User: The target is a PepSY domain-containing protein from Pseudomonadota. Where does my antibody Fv sit on it?

Target: MIWKTSALLVLLALSFPAWAGEADHDRARRALEEGRILPLGQILARAEAAYPGQLIEAELEDERGTLVYELKVLAKDGRLLKLYYDAATGEVLKVRQK

Starting Fv: VH: QVQLQESGPGLVKPSETLSLTCTVSGGSIDIDNFNWGWIRQPPGKGLEWIGSIHDSKDIYYNPSLKSRVTISVDTSKNQFSLKMNSMTAADTAVYYCARDIVIYDDDTGKPIGVYITYWGQGTLVTVSS VL: QSALTQPPSVSGAPGQRVAISCTGSSADFGGGPDFHWYQQLPRTAPKLLIYGNSIRASGVPDRFSGSQSGTSASLVITGLQPEDEADYFCQSLSSTQPLNVFGTGTKVTVL

A model of the two together, with the target as the first chain:
Amino acid sequence: MIWKTSALLVLLALSFPAWAGEADHDRARRALEEGRILPLGQILARAEAAYPGQLIEAELEDERGTLVYELKVLAKDGRLLKLYYDAATGEVLKVRQK
Amino acid sequence: QVQLQESGPGLVKPSETLSLTCTVSGGSIDIDNFNWGWIRQPPGKGLEWIGSIHDSKDIYYNPSLKSRVTISVDTSKNQFSLKMNSMTAADTAVYYCARDIVIYDDDTGKPIGVYITYWGQGTLVTVSS
Amino acid sequence: QSALTQPPSVSGAPGQRVAISCTGSSADFGGGPDFHWYQQLPRTAPKLLIYGNSIRASGVPDRFSGSQSGTSASLVITGLQPEDEADYFCQSLSSTQPLNVFGTGTKVTVL
């Protein structure tokens, strides 16, 4: 499950987001290594398919016991979206629009 | 893949209560993160939203039906349910359970959209004496 | 009472373009809610087709497109295929009541 090409595609379309916090990176890496969550690259591919645009930021958060990828995306139509994905299943949970 | 299946009686007598259950498989009901609802469609007619459980157990009902509808959840069985009192022939319809996604305005926190990602198969409920 | 009005039917020959309007009042939809679209094939449950005005659901061909203008939305099918014969419903959230509103529905007939 290698997402290096996805990161390259992001660089072609977006400013590559800073990974939020070192603790978040360590939590994400451990959860991925333990098989508890999907790799971020898989989530980014789903988000791009559903909400075409430019990735601004990606974070892994614990929302009431659920590990959640939060993505900030500038959509093709100019809307700024926050997308919340269940990190274990890859399902979208909610959307916030600015 | 999440799947939803309605179950319950296909025939209800006038004035009686409809009771339907939606069983969720391929995923958790998880009402803290997902929204679950009921929609109906009279034969040959359009879709009518009945009600939904939103965001951490807030329940919203179609105002035209609110006085006779109750939606509930049984997380231990991965199910949610619809009860509709005082059924009449006008309530004959296909009943769908659904999972939806809410879009929020980030500045105000208010919902600005709701859309349905998964529909149940539908169950016909006929109200007849 | 909130309503989204659609034409009862539209038709086209295979390969042609059809458009379906979805019109709501400014009182109920002037807050700028998104519009969503569902396809209901004969004797089946509806399925999500377009969400967020213009975003295609997974597996939906790019001959389907959606747009929004003011309190109205439009679904366009280009390159009409026989399998596109179905009922199509728009849907949005009324701003005067947090009420989930479906459009009146449009039957697409492929000639």
């Amino acid at each position: 499950m290698i997402w290096k090409t996805s990161a390259l595609l992001v660089l072609l379309a977006l400013s590559f987001p800073a990974w939020a916090g070192e603790a978040d990176h360590d939590r994400a890496r451990r959860a991925l290594e333990e098989g508890r969550i999907l790799p971020l690259g898989q989530i980014l591919a789903r988000a791009e398919a559903a909400y075409p645009g430019q990735l601004i930021e990606a974070e892994l958060e614990d929302e009431r016991g659920t590990l959640v990828y939060e993505l900030k995306v500038l959509a093709k139509d100019g809307r700024l979206l926050k997308l919340y994905y269940d990190a274990a299943t890859g399902e979208v949970l909610k959307v916030r629009q600015k | 893949q999440v799947q939803l299946q309605e179950s319950g009686p296909g025939l209800v007598k006038p004035s009686e209560t409809l009771s339907l259950t939606c069983t969720v498989s391929g995923g958790s009901i998880d009402i803290d993160n997902f929204n679950w609802g009921w929609i109906r469609q009279p034969p040959g007619k359009g879709l009518e939203w009945i009600g939904s459980i939103h965001d951490s157990k807030d329940i919203y009902y179609n105002p035209s039906l609110k006085s006779r509808v109750t939606i509930s959840v049984d997380t231990s069985k991965n199910q949610f349910s619809l009860k509709m009192n005082s059924m009449t022939a006008a309530d004959t319809a296909v009943y769908y359970c659904a999972r939806d996604i809410v879009i929020y305005d980030d500045d105000t926190g208010k919902p600005i959209g709701v859309y349905i990602t998964y529909w149940g198969q539908g169950t016909l409920v006929t109200v007849s004496s | 009472q909130s309503a989204l009005t659609q034409p009862p039917s539209v038709s086209g020959a295979p390969g042609q373009r059809v458009a379906i309007s979805c019109t709501g009042s400014s009182a109920d939809f002037g807050g700028g809610p998104d519009f969503h679209w569902y396809q209901q094939l004969p004797r089946t449950a509806p399925k999500l087709l377009i969400y967020g005005n213009s975003i295609r659901a997974s597996g939906v061909p790019d001959r389907f497109s959606g747009s929004q203008s003011g309190t109205s939305a439009s679904l366009v099918i280009t390159g009409l295929q026989p399998e596109d014969e179905a009922d199509y419903f728009c849907q949005s959230l009324s701003s005067t009541q947090p009420l989930n509103v479906f459009g009146t529905g449009t039957k697409v007939t492929v000639l």

Expert: Mainly along the target strand from Leu93 to Lys98, whose backbone pairs with heavy CDR3, while the light chain meets a helix at target Ala50. Numbering is sequential along each chain, and residues not marked heavy or light are the target's. All structures and outcomes here are computed predictions, untested by experiment.

User: In the first round, are heavy D106E and light D34E likely to make the binder stickier?

Expert: No, likely less sticky. Heavy Glu106 keeps the aspartate's salt bridge to Lys82 but loses Arg96 and Lys98. Light Glu34 turns a glancing contact with Arg79 into a salt bridge, apparently too little compensation.

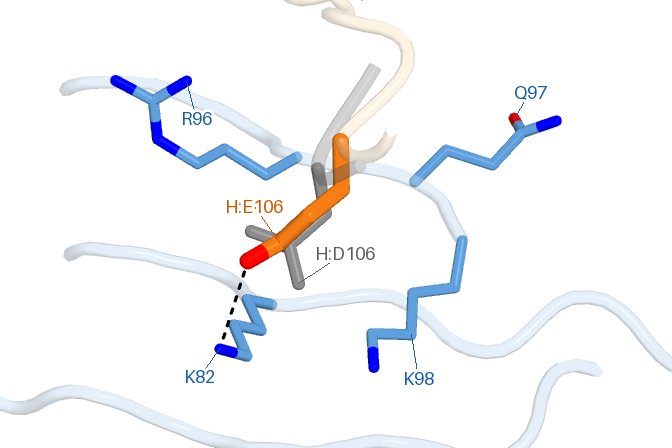
Heavy D106E, old side chain gray and new orange, with target Lys82, Arg96, Gln97 and Lys98 in blue. The close-ups each come from a single predicted structure, whose polar contacts are dashed; the discussion ignores those that don't recur across predictions.

User: Might the heavy N33L, N35A and I101V variant be expected to bind more poorly?

Expert: No; it should bind far better, and it becomes the incumbent. In CDR1, heavy Asn33 rests only on Leu93, whereas leucine also reaches Tyr84 and Lys94. Heavy Val101 keeps Leu93 but gives up Val92, and heavy position 35 has no lasting contact either way. Extra nonpolar packing plausibly helps, though no substitution is tested alone.

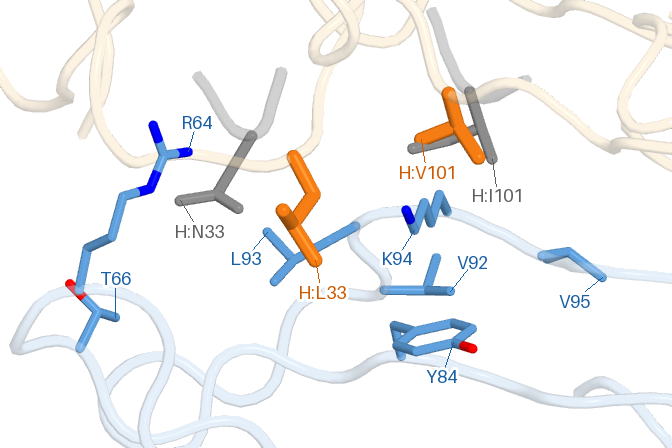
Heavy N33L and I101V near target Tyr84, Val92, Leu93 and Lys94.

User: Describe the predicted consequence of heavy V101Y and Y104W.

Expert: Decline, a steep one. In the incumbent, heavy Val101 lies against Leu93 and heavy Tyr104 against Lys94. The variant cannot be placed reliably, so crowding by the larger rings is only a guess.

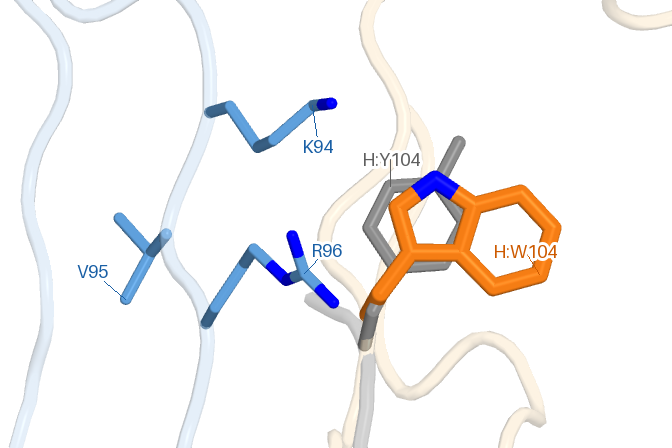
Heavy Y104W with target Lys94, Val95 and Arg96.

User: What is the expected outcome of heavy D106E and Y115V?

Expert: Probably much diminished binding. Heavy Glu106 retains the salt bridges to Lys82 and Arg96, while heavy Val115, also in CDR3, loses the tyrosine's faint contact with target Tyr51 and Val92. The binder shifts and heavy CDR1 leaves Thr66 and Tyr84, so the cost may be indirect.

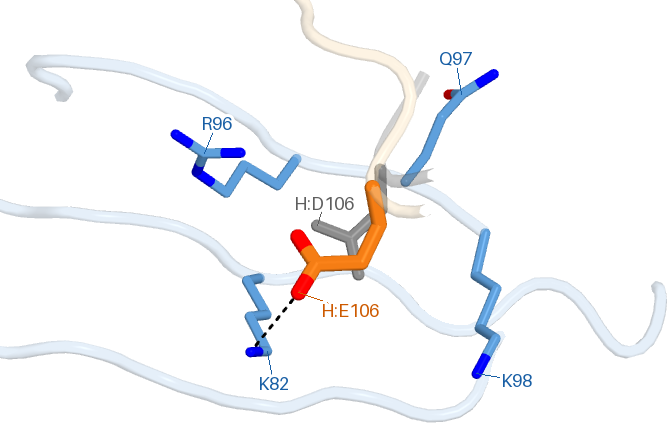
Heavy D106E with target Lys82, Arg96, Gln97 and Lys98.

User: Are heavy I31L, L33V and D106E likely to make it stickier?

Expert: No, likely less sticky. Heavy Leu31 loses Thr66, and the shorter heavy Val33 keeps Leu93 but trades Tyr84 and Lys94 for Glu63. Heavy Glu106 lets go of Arg96. Any of these losses could matter.

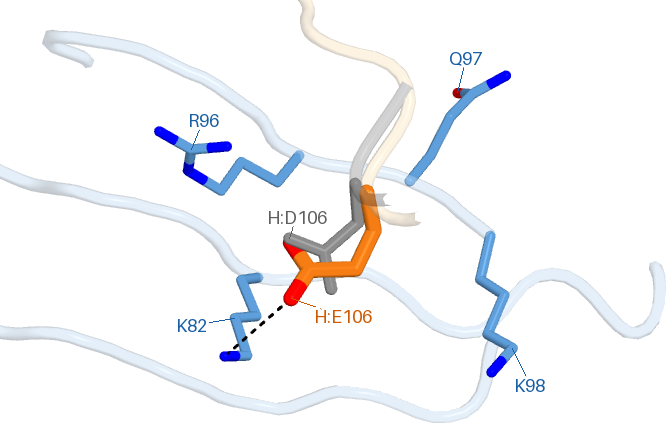
Heavy D106E beside target Lys82, Arg96, Gln97 and Lys98.

User: Might heavy L33Q and F34W with light Y51F bind more poorly?

Expert: Yes, far poorer binding is expected. Heavy Gln33 keeps Leu93 but exchanges Tyr84 and Lys94 for Thr66. Heavy Trp34 spreads beyond Leu93 to Glu91 and Val92, while heavy Val101 loses Leu93. In the framework, light Phe51 settles against target Tyr51, previously only grazed. Added polarity or bulk may disturb the fit around Leu93.

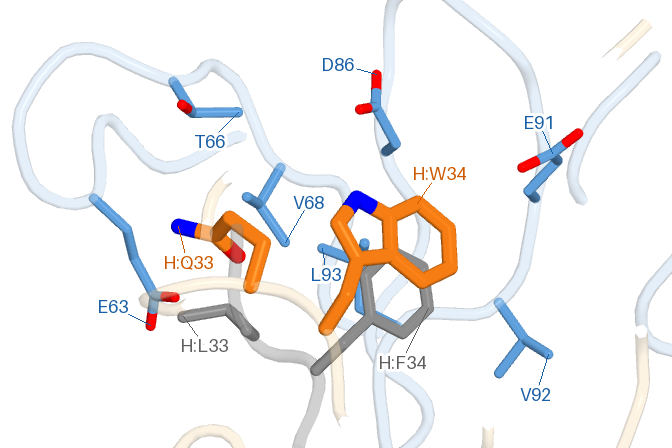
Heavy L33Q and F34W near target Thr66, Glu91, Val92 and Leu93.

User: What is predicted for heavy R99N and V102W?

Expert: Decline. At the base of CDR3, neutral heavy Asn99 loses the arginine's salt bridge to Glu91. Heavy Trp102 preserves the backbone hydrogen bond to Val95, making the lost charge the likelier cause.

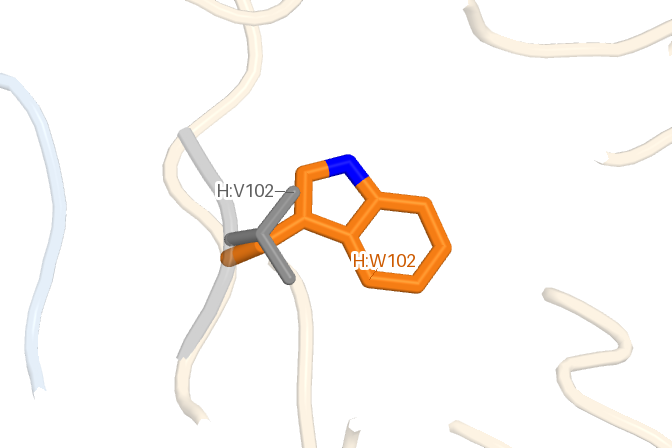
Heavy V102W, with no target residue near enough to draw.

User: What outcome is expected from heavy R99N and D106Y?

Expert: Probably greatly diminished binding. These substitutions remove the charges that pair with Glu91, Lys82 and Arg96. That may be the reason, but the variant has no dependable placement from which to read new contacts.

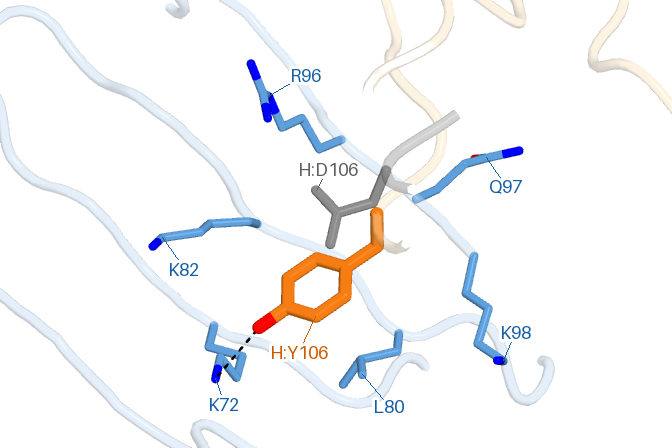
Heavy D106Y near target Lys82, Arg96, Gln97 and Lys98.

User: Are heavy D30N and D55E with light Y51F likely to make it stickier?

Expert: No, likely unchanged, so the incumbent stays. Heavy Asn30 forfeits a salt bridge to Arg64, while heavy Glu55 in CDR2 bridges to Arg96 as well as its existing partner, Lys94. Light Phe51 firms up a marginal contact with Ala50. Gains and losses may cancel.

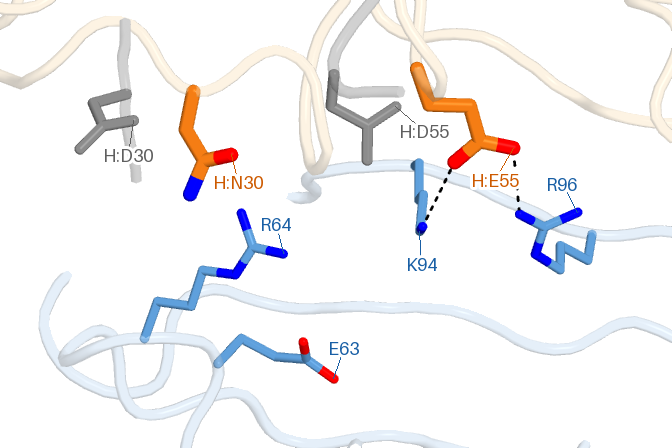
Heavy D55E and D30N with target Glu63, Arg64, Lys94 and Arg96.

User: Might heavy D30T and Y115L bind more poorly?

Expert: Yes, poorer binding is expected. Heavy Thr30 merely brushes Arg64 where aspartate forms a salt bridge, and heavy Leu115 loses the slight contact with target Tyr51 and Val92. Since the previous round tolerates losing that bridge, I suspect heavy Tyr115 matters, perhaps by supporting its loop.

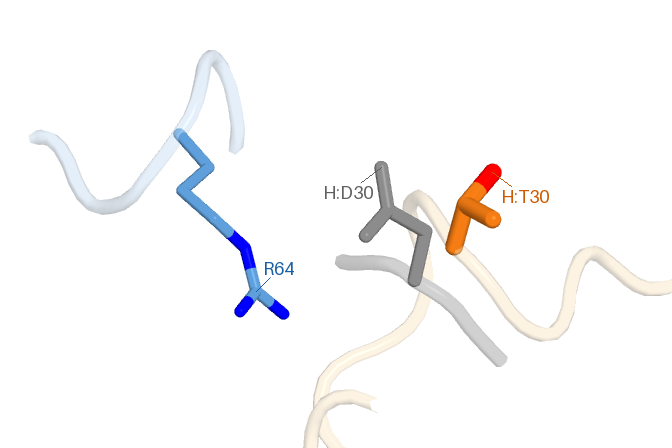
Heavy D30T with target Arg64.

User: Give me a verdict on the predicted effect of heavy Y104I and light D34E.

Expert: Decline, and a large one. Heavy Ile104 keeps the backbone bonds to Val95 and Gln97 but leans on Arg96 instead of Lys94. Light Glu34 loses the incumbent's salt bridge to Arg79, and heavy Leu33 leaves Leu93. A flat ring may suit Lys94's hydrocarbon stem better than a branched side chain does.

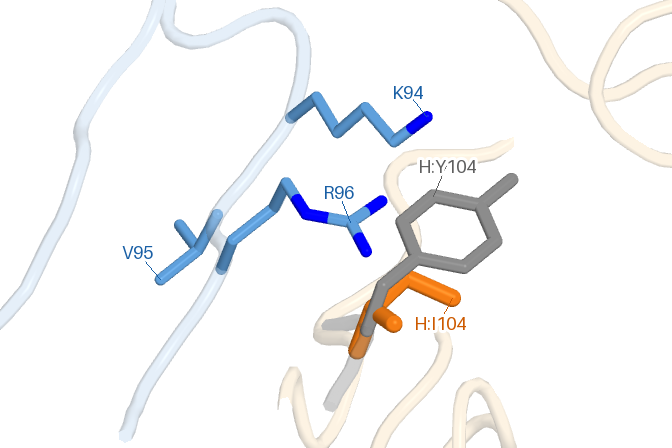
Heavy Y104I with target Lys94, Val95 and Arg96.

User: What is the expected outcome of heavy D30E and V102G?

Expert: Probably unchanged binding, and neither is kept. Heavy Glu30 only skims Arg64, giving up the salt bridge. Heavy Gly102 still bonds to Val95, as a backbone contact needs no side chain.

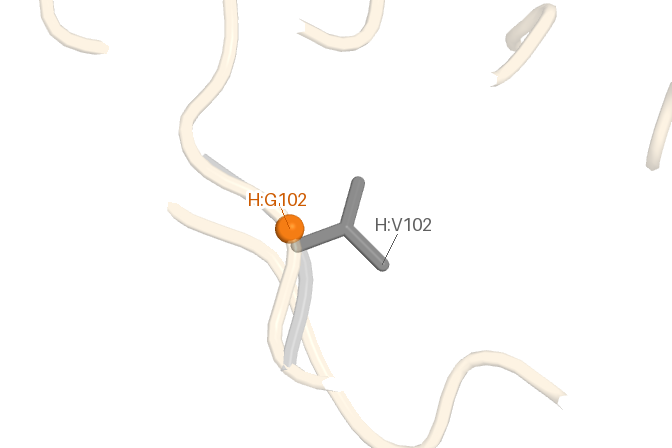
Heavy V102G, with no target residue close enough to show.

User: Are heavy I31Y and Y118H likely to make it stickier?

Expert: No, likely less sticky. Heavy Tyr31 extends beyond Thr66 to Val68 and Leu93, while heavy Leu33 loses Tyr84. Heavy position 118, ending CDR3, hardly meets Glu91 either way. These contacts do not clearly explain the decline.

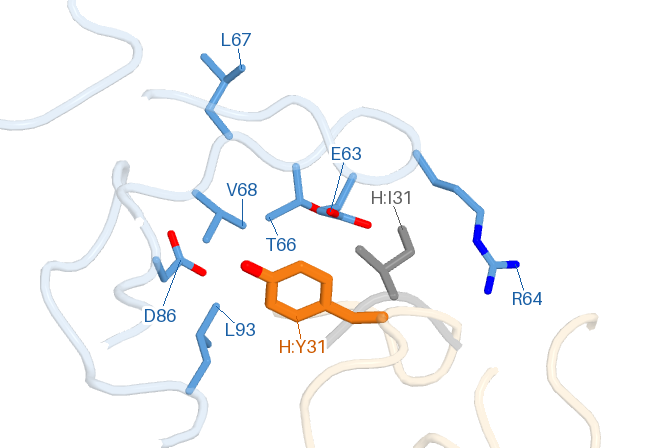
Heavy I31Y near target Thr66, Val68 and Leu93.

User: Might heavy D105Y and G109L bind more poorly?

Expert: Yes, much poorer binding is expected. Heavy Asp105 only grazes Arg96 and Gln97, as heavy Gly109 does Arg96, yet the variant finds no convincing position on the target. Aspartate and glycine often favor turns, so bulky replacements may distort CDR3.

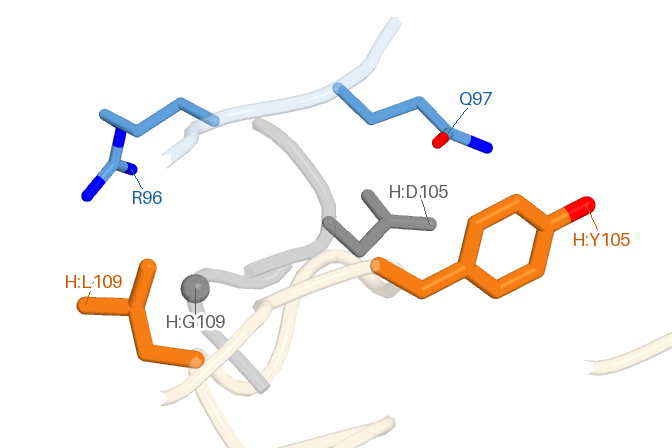
Heavy D105Y and G109L, laid onto the incumbent's pose, with target Arg96 and Gln97.

User: Sum up the prediction for heavy I103Y and light I55V.

Expert: Improvement, making this the incumbent. Heavy Tyr103 keeps isoleucine's contact with Val95 and adds a hydrogen bond to target Tyr51. In CDR2, light Val55 now covers Ala49 as well as Ala50, and light Asp34 also settles against target Tyr51. Either substitution could help by engaging this patch more closely.

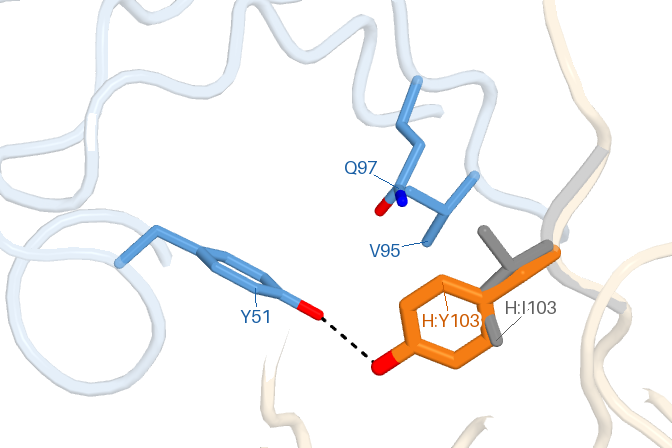
Heavy I103Y with target Tyr51, Val95 and Gln97.

User: What outcome is expected from heavy D55E and D106E?

Expert: Probably diminished binding. Heavy Glu55 adds a salt bridge to Arg96 alongside Lys94, and heavy Glu106 keeps the aspartate's contacts, so the local picture offers no explanation. Farther off, heavy Asp30 and heavy Asp32 approach the similarly charged Glu63, and light Val55 loses Ala49, which may contribute.

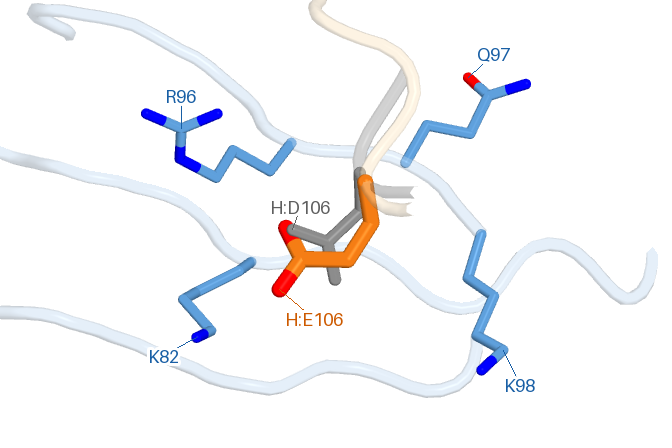
Heavy D106E among target Lys82, Arg96, Gln97 and Lys98.

User: Are heavy R99K and Y104E likely to make it stickier?

Expert: No, likely less sticky. Heavy Lys99 stays positive but scarcely reaches Glu91, losing the salt bridge. Heavy Glu104 keeps the backbone bonds and Lys94 contact, and adds salt bridges to Lys94 and Arg96. These apparently cannot make up for arginine's reach, tyrosine's ring, or both.

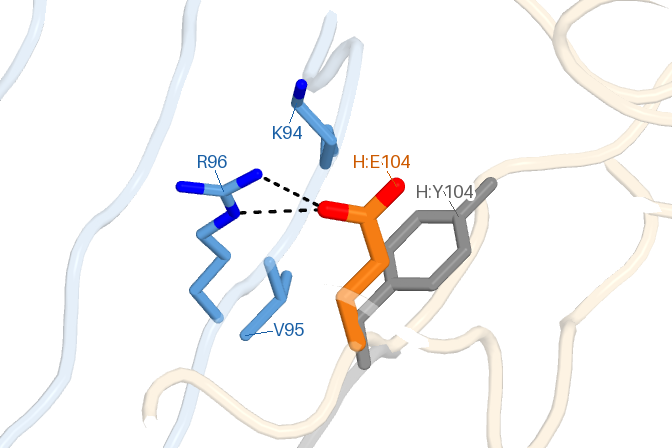
Heavy Y104E with target Lys94, Val95 and Arg96.

User: Which design comes out best?

Expert: The one carrying heavy N33L, N35A, I101V and I103Y with light I55V, predicted to bind far better than the start through a confidently modelled interface.

Final Fv: VH: QVQLQESGPGLVKPSETLSLTCTVSGGSIDIDLFAWGWIRQPPGKGLEWIGSIHDSKDIYYNPSLKSRVTISVDTSKNQFSLKMNSMTAADTAVYYCARDVVYYDDDTGKPIGVYITYWGQGTLVTVSS VL: QSALTQPPSVSGAPGQRVAISCTGSSADFGGGPDFHWYQQLPRTAPKLLIYGNSVRASGVPDRFSGSQSGTSASLVITGLQPEDEADYFCQSLSSTQPLNVFGTGTKVTVL

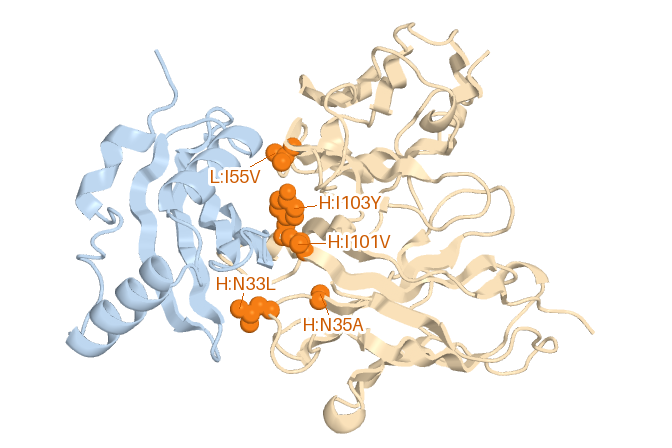
The final complex, target pale blue and binder pale orange, with substituted side chains as orange spheres.

User: What does this target want from a binder?

Expert: The predictions favor heavy CDR3 pairing its backbone with Val95 and Gln97, flanked by complementary charges: heavy Arg99 for Glu91, heavy Asp55 for Lys94, heavy Asp106 for Lys82, heavy Asp107 for Lys98 and light Asp34 for Arg79. Around Leu93 they favor nonpolar side chains, namely heavy Leu33, heavy Phe34 and heavy Val101. Heavy Tyr104 offers Lys94 a ring, heavy Tyr103 offers target Tyr51 a hydrogen bond, and the small light Val55 fits against Ala49 and Ala50.

They disfavor replacing heavy Arg99, heavy Tyr104 or heavy Tyr115, or adding bulk at heavy positions 101, 105 and 109. Every variant replacing heavy Asp106 also fares worse, even with glutamate. Because substitutions always come in groups, each of these preferences is an inference.